# Designing a minibinder against a RinA family regulator

Our target was a phage transcriptional regulator of the RinA family, from Halobacteroidaceae.

Target sequence: MRQVEKVLYAYRDLKRASKRLRRRACTINDGIKSGYKAADIIPGRLSAVCYGGGQQENSAVIKDELLRIANKADELRKKVREDIEELKEEDPEFGEEMAIVIELKYFKKYKNKMIERKLLISERTLYRRRNNALEFLEKKELHLLCGEIMSLI

Starting minibinder: DEDDDEDEESEEEISKKVKEKAKKLKKLLKAASSEEGVFRFIRKFARIMLMGLSPKIKKKIIKILNDFLKKNPKIAKLLEENGFEKHVNILLN

Co-folded model of the target and the binder:
């Protein structure tokens, strides 16, 4: 799988994770005691902080870490959206259709045949639209975000 | 629950987007006298419904189209005969 595709597939997970983290941070801010540890924040993140062996983390430290990760996820999502807007502007004829293909394929995770049916396009046309969109996003260096995004997920 | 891009648009901005999109769709409907003409309308309709417009804008566009089709039953019958209802179901599901 191309690196740019991994970035695009992660977009929805970043959105969901940011919402969850902000909701949990709000709960801590309201004075509700929480047993949350850093490992509960995003799957595949870090019981290592919890195993430090010292004092229990206080609620302010946990809240700050939740918001930091949520803000970073939102920043990365913003970069993805900005590049998609540039895609629409760069290709007046097909840019909107390419943006729709990216949304359906990677953000909503529809199967190719469903996308073909929704847009009334052939398999060959879907392949070309997707491929042209991915090539543009690679020229914008969107794929370089893959490492940072995977570290958050 | 995945659409967090709802901005409070002014009534002027909403009206402009609705008018622009509905005008394009009605132009295609008025020119639709063949299977190809119906297909052009259905393709454009699909893209407008899928381009991420707010639900408020989509509802207003659909209302304008429904009102137009009520006044133009021959065009409405042509759409029905060419699978428009089936395609709307595909778009919504």
């Amino acid at each position: 799988m191309r690196q740019v595709e991994k970035v695009l597939y992660a977009y929805r997970d970043l959105k969901r994770a940011s919402k969850r983290l902000r909701r949990r941070a709000c709960t801590i801010n309201d004075g509700i005691k929480s047993g949350y540890k850093a490992a509960d924040i995003i799957p595949g993140r870090l019981s290592a902080v919890c195993y430090g062996g010292g004092q229990q983390e206080n609620s302010a430290v946990i809240k700050d870490e939740l918001l930091r990760i949520a803000n970073k996820a939102d920043e990365l999502r913003k970069k993805v959206r900005e590049d998609i807007e540039e895609l629409k502007e760069e290709d007046p004829e097909f840019g909107e259709e390419m943006a729709i293909v990216i949304e359906l394929k990677y953000f909503k995770k529809y199967k190719n045949k469903m996308i073909e049916r929704k847009l009334l396009i052939s398999e060959r046309t879907l392949y070309r639209r997707r491929n042209n969109a991915l090539e543009f996003l690679e020229k914008k260096e969107l794929h370089l975000l893959c490492g940072e995004i995977m570290s958050l997920i | 629950d995945e659409d967090d891009d709802e901005d409070e648009e002014s009534e002027e901005e909403i009206s402009k987007k609705v008018k622009e999109k509905a005008k394009k769709l009605k132009k295609l409907l008025k020119a639709a006298s063949s299977e190809e003409g119906v297909f052009r309308f259905i393709r454009k309709f699909a893209r407008i419904m899928l381009m991420g417009l707010s639900p408020k804008i989509k509802k207003k566009i659909i209302k304008i189209l429904n009102d137009f089709l009520k006044k133009n039953p021959k065009i409405a019958k042509l759409l029905e005969e060419n699978g428009f209802e089936k395609h709307v179901n595909i778009l919504l599901n």

Every structure and binding outcome here was predicted by a computer model of the interface, not measured.

## I42K

For binding to the target, I42K was predicted to be beneficial. In the binder's second helix, the old isoleucine and new lysine both rested against target L120, while binder R47 lost its contacts with target L119. Those changes didn't explain the gain, though lysine's flexible hydrocarbon stem may have suited L120. This variant became the working design.

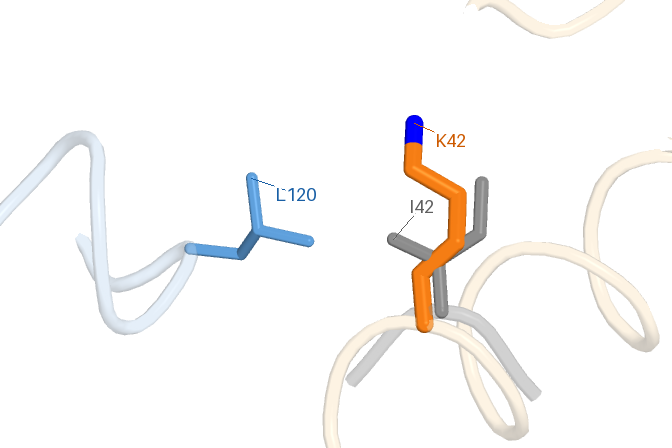
I42K beside target L120, with the old side chain gray, the new one orange and target residues blue. The close-ups each come from a single predicted structure, whose polar contacts are dashed; some don't hold up in repeat predictions, and the text doesn't count them.

## K59D

As long as K59D was included, the binder was expected to fall far short of the working design. K59, in the binder's third helix, had no consistent target contact, yet the variant couldn't be placed reliably. Perhaps reversing the charge unsettled the binder itself. We kept lysine.

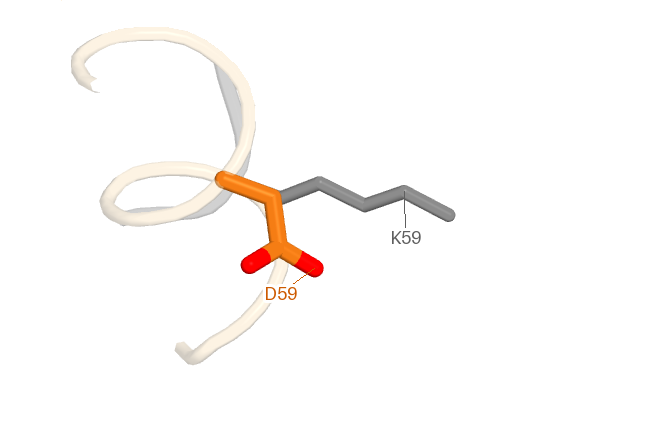
K59D laid onto the earlier design's pose, with no target residue near enough to draw.

## L91F

So here was the deal with L91F: it was predicted to bind much worse. L91, in the binder's fifth helix, had nestled against target K118 and hydrogen-bonded to it through its own backbone. With phenylalanine, no dependable complex emerged, possibly because the ring was too bulky. Leucine stayed.

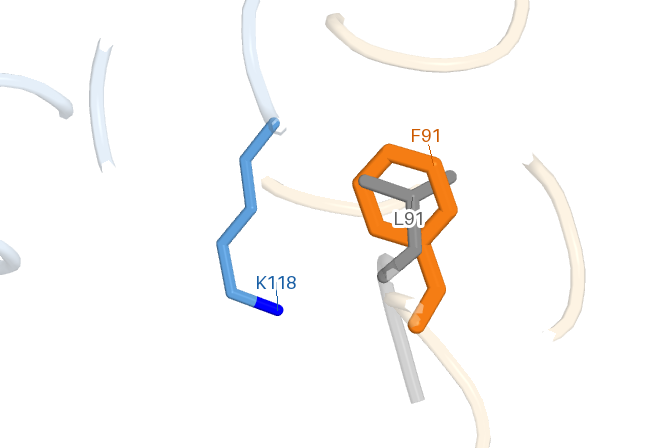
L91F next to target K118.

## F39M

Modelled engagement of the target by the F39M variant intensified. Both side chains touched target L120 from the binder's second helix. Meanwhile, binder R43 gained a hydrogen bond to the L120 backbone, and binder R47 lost its salt bridge with target E97. Pliable methionine may have let that target loop settle more comfortably. F39M joined I42K in the working design.

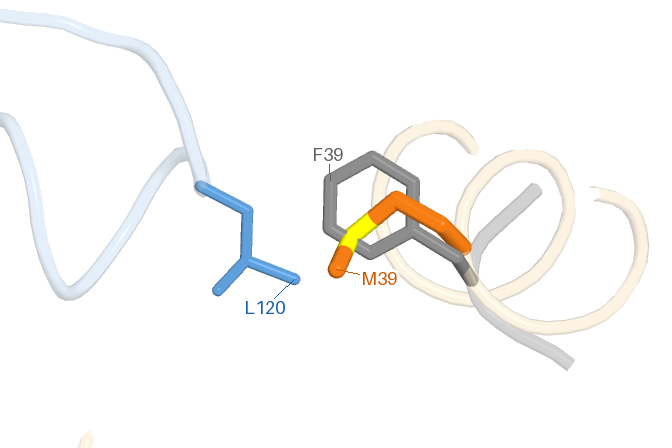
F39M next to target L120.

## K42L

Once K42L was in the sequence, predicted affinity was lower. Leucine met target L120 just as lysine had, so the contacts offered no explanation. Like the original isoleucine, though, leucine is branched, and it may have fitted less easily than a straight chain. We retained K42.

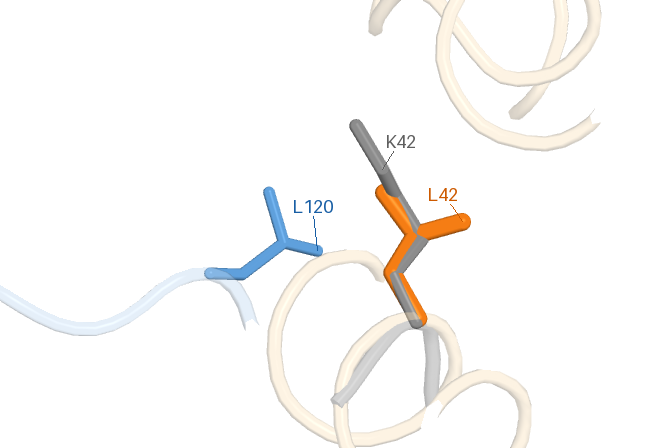
K42L beside target L120.

## R43Y

Per the model, binding after R43Y moved downward from the working design. Arginine, in the binder's second helix, had leaned on target L120 and hydrogen-bonded to its backbone. Tyrosine instead touched and hydrogen-bonded to target E97, while binder R47 gained a salt bridge with target E96. Those additions apparently couldn't replace the hold on L120, and R43 remained.

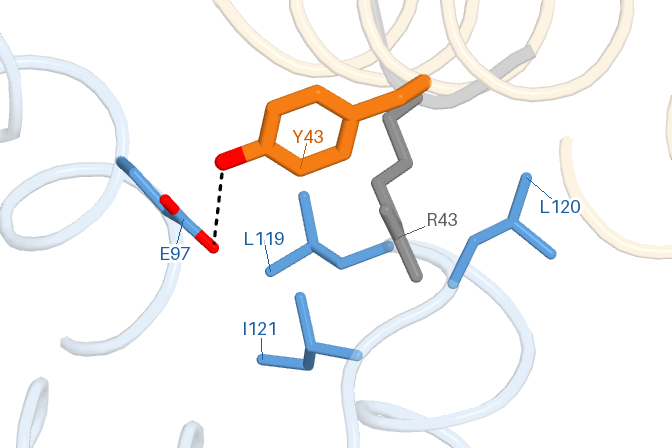
R43Y with target E97, L119, L120 and I121.

## L50K

For target binding, L50K was predicted to be severely detrimental. From the binder's second helix, L50 had reached target I100, L104, K118 and L119, a largely hydrophobic patch. Lysine left the model without a convincing binding arrangement, plausibly because burying a charge there, beside another lysine, was costly. We discarded it.

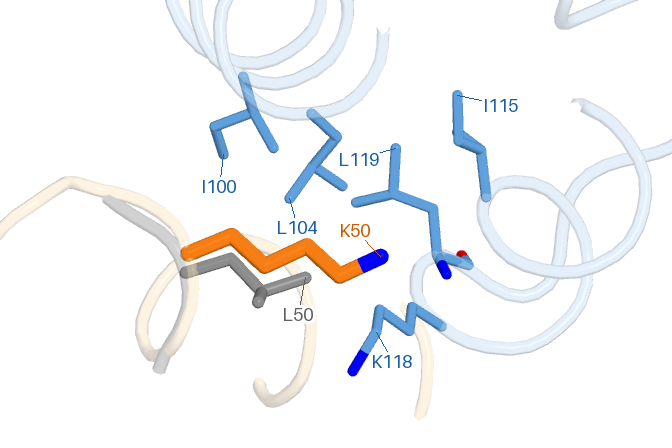
L50K laid onto the earlier design's pose, with target I100, L104, I115, K118 and L119.

## L91F alongside M39

With L91F included, now on the background carrying M39, the binder was expected to underperform the working design badly. Leucine had still been lying against target K118, and phenylalanine again yielded no reliable complex. The substitution at 39 hadn't made the ring acceptable, so L91 stayed.

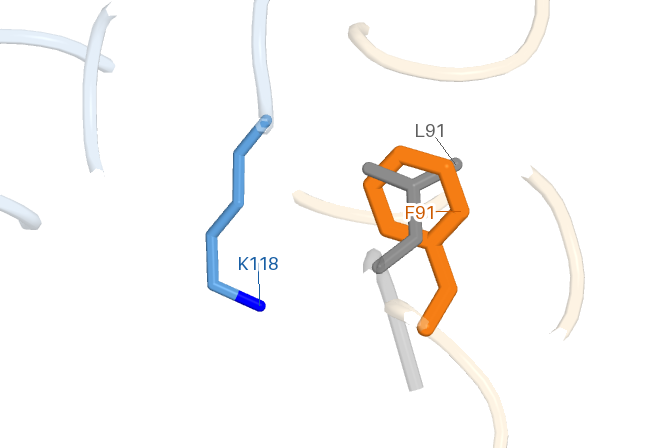
L91F beside target K118.

## D3W

Here was the story with D3W: it was predicted to bind about the same. D3, in the binder's acidic N-terminal loop, had made a backbone hydrogen bond to target K15, whereas tryptophan found no lasting partner. That bond seemed to contribute little, and the working design went unchanged.

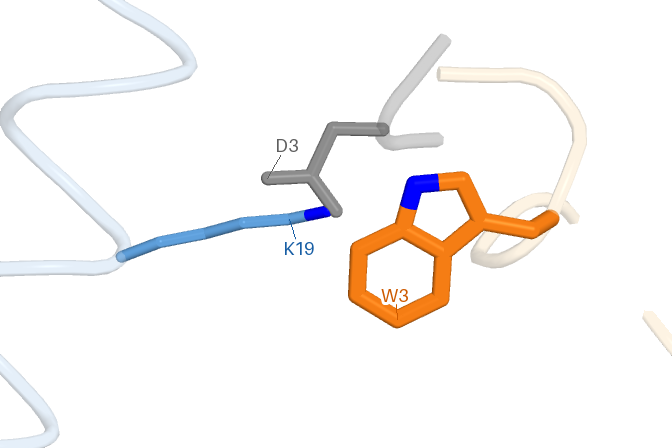
D3W near target K19, with the old binder laid onto the new pose.

## L91R

Predicted engagement of the target by the L91R variant waned sharply. Leucine's contact with target K118 gave way to an uncertain placement of the binder. Arginine could have repelled that lysine, but together with phenylalanine, it suggested a site intolerant of larger side chains. We kept leucine.

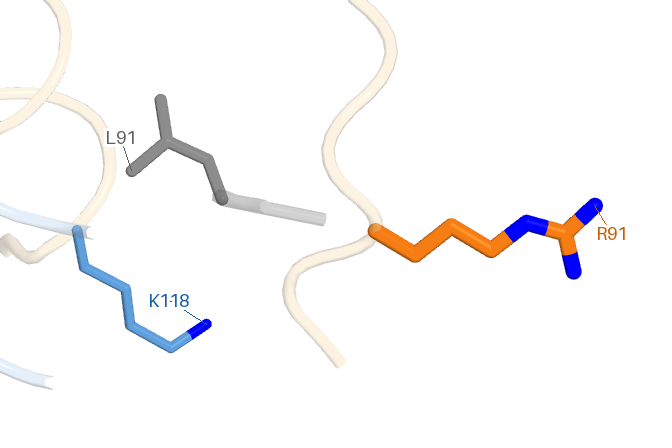
L91R laid onto the earlier design's pose, beside target K118.

## A46Y

Once A46Y was present, computed affinity was far lower. This alanine in the binder's second helix had only grazed target K118 and L119, and tyrosine produced no trustworthy complex. The light contact probably reflected a close approach with little room for a ring. Alanine remained.

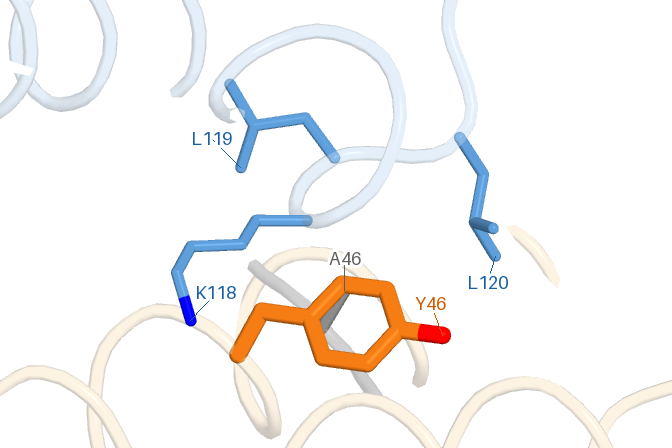
A46Y with target K118, L119 and L120.

## K42W

According to the model, binding after K42W moved steeply downward. Lysine had lain along target L120, but with tryptophan the binder had no well-defined position. A broad, rigid ring presumably fitted even less well than the branched side chains had. K42 stayed.

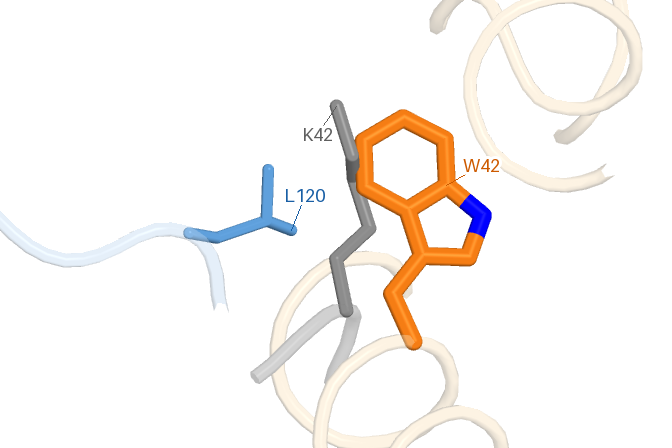
K42W next to target L120.

## R47I

For binding, R47I was predicted to be beneficial. By this point, arginine in the binder's second helix touched target E97 and I100 but lacked its original salt bridge. Isoleucine contacted target E96 and I100, while binder L50 lost touch with target L104 and K118. A compact hydrophobic group may have suited I100 better than an unpaired charge did. We carried R47I into the working design.

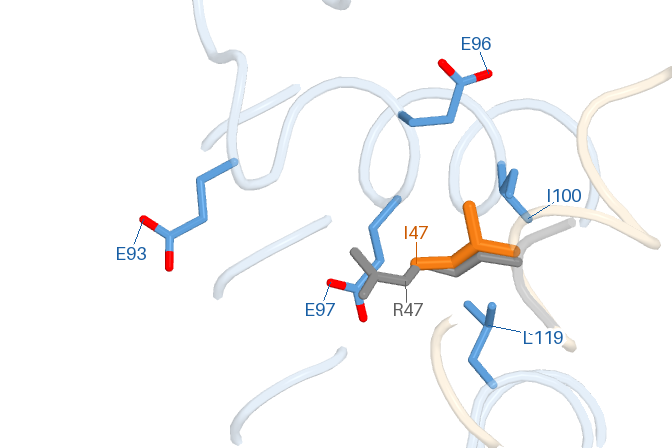
R47I with target E93, E96, E97, I100 and L119.

## S33D

As long as S33D was included, the binder was expected to track the working design closely. Neither serine nor aspartate in this binder loop made persistent contact with the target, so the added charge probably had little to act on. We left serine in place.

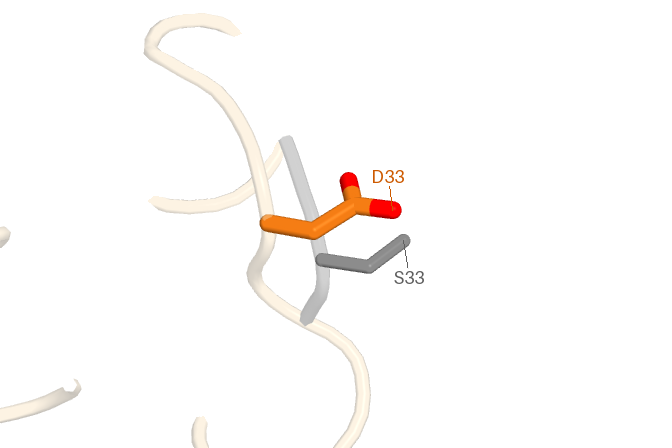
S33D, with no target residue close enough to draw.

## M51H

So here was the deal with M51H: predicted binding was much weaker. Methionine, in the binder's second helix, had rested against target E96. Histidine met target K88 instead, and binder D3 ended up near the similarly negative target E103. That suggested a shifted binder, perhaps because the polar ring couldn't mimic methionine's flexible, nonpolar chain. We retained M51.

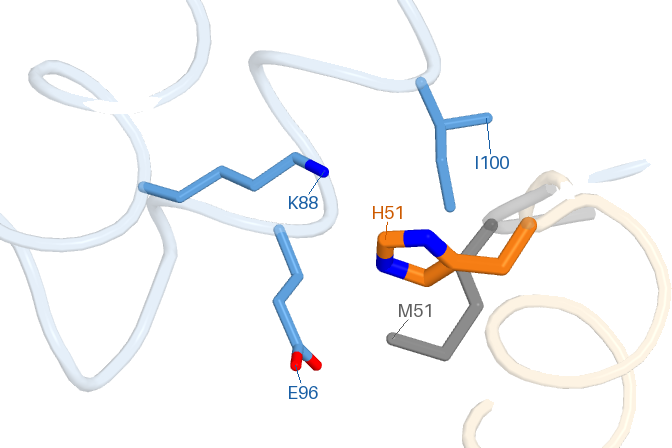
M51H with target K88, E96 and I100.

## K42M

Modelled engagement by the K42M variant persisted essentially unchanged. Methionine preserved the contact with target L120, and binder L50 regained contact with target K118. Since an uncharged straight chain matched lysine, shape seemed more important than charge at 42. The working design kept lysine.

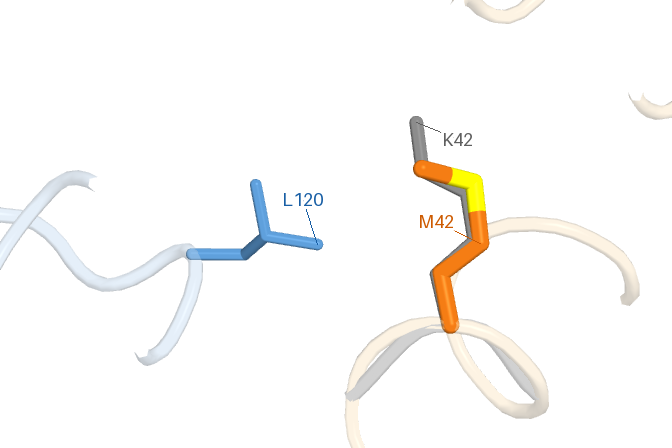
K42M beside target L120.

## The design with F39M, I42K and R47I

The best design overall carried these three substitutions. It was predicted to bind far better than the starting minibinder, with a confidently modelled interface.

Final sequence: DEDDDEDEESEEEISKKVKEKAKKLKKLLKAASSEEGVMRFKRKFAIIMLMGLSPKIKKKIIKILNDFLKKNPKIAKLLEENGFEKHVNILLN

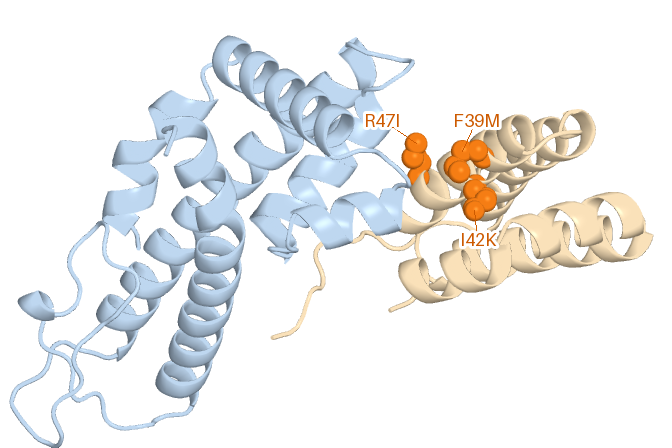
The whole final complex, with the target pale blue, the binder pale orange and side chains that differ from the start as orange spheres.

## What the predictions favored

The binder's second and fifth helices carried the interface. Around target L120, the predictions favored long, flexible, unbranched side chains: methionine at binder position 39, lysine or methionine at 42, and arginine at 43, which also hydrogen-bonded to the target backbone.

Facing target E96, I100 and L119, they favored a hydrophobic stretch of binder I47, L50 and M51, with a small alanine at 46. In the fifth helix, binder H87, I90 and L91 held target K118 through hydrogen bonds involving backbone atoms. Leucine was preferred at 91, while 87 and 90 went untested.

The predictions argued against aromatic rings at binder positions 39, 42, 43, 46, 51 and 91, branched side chains at 42, and positive charge at 47, 50 or 91. They also disfavored aspartate at 59, despite its lying outside the interface, whereas the substitutions at loop positions 3 and 33 made little difference.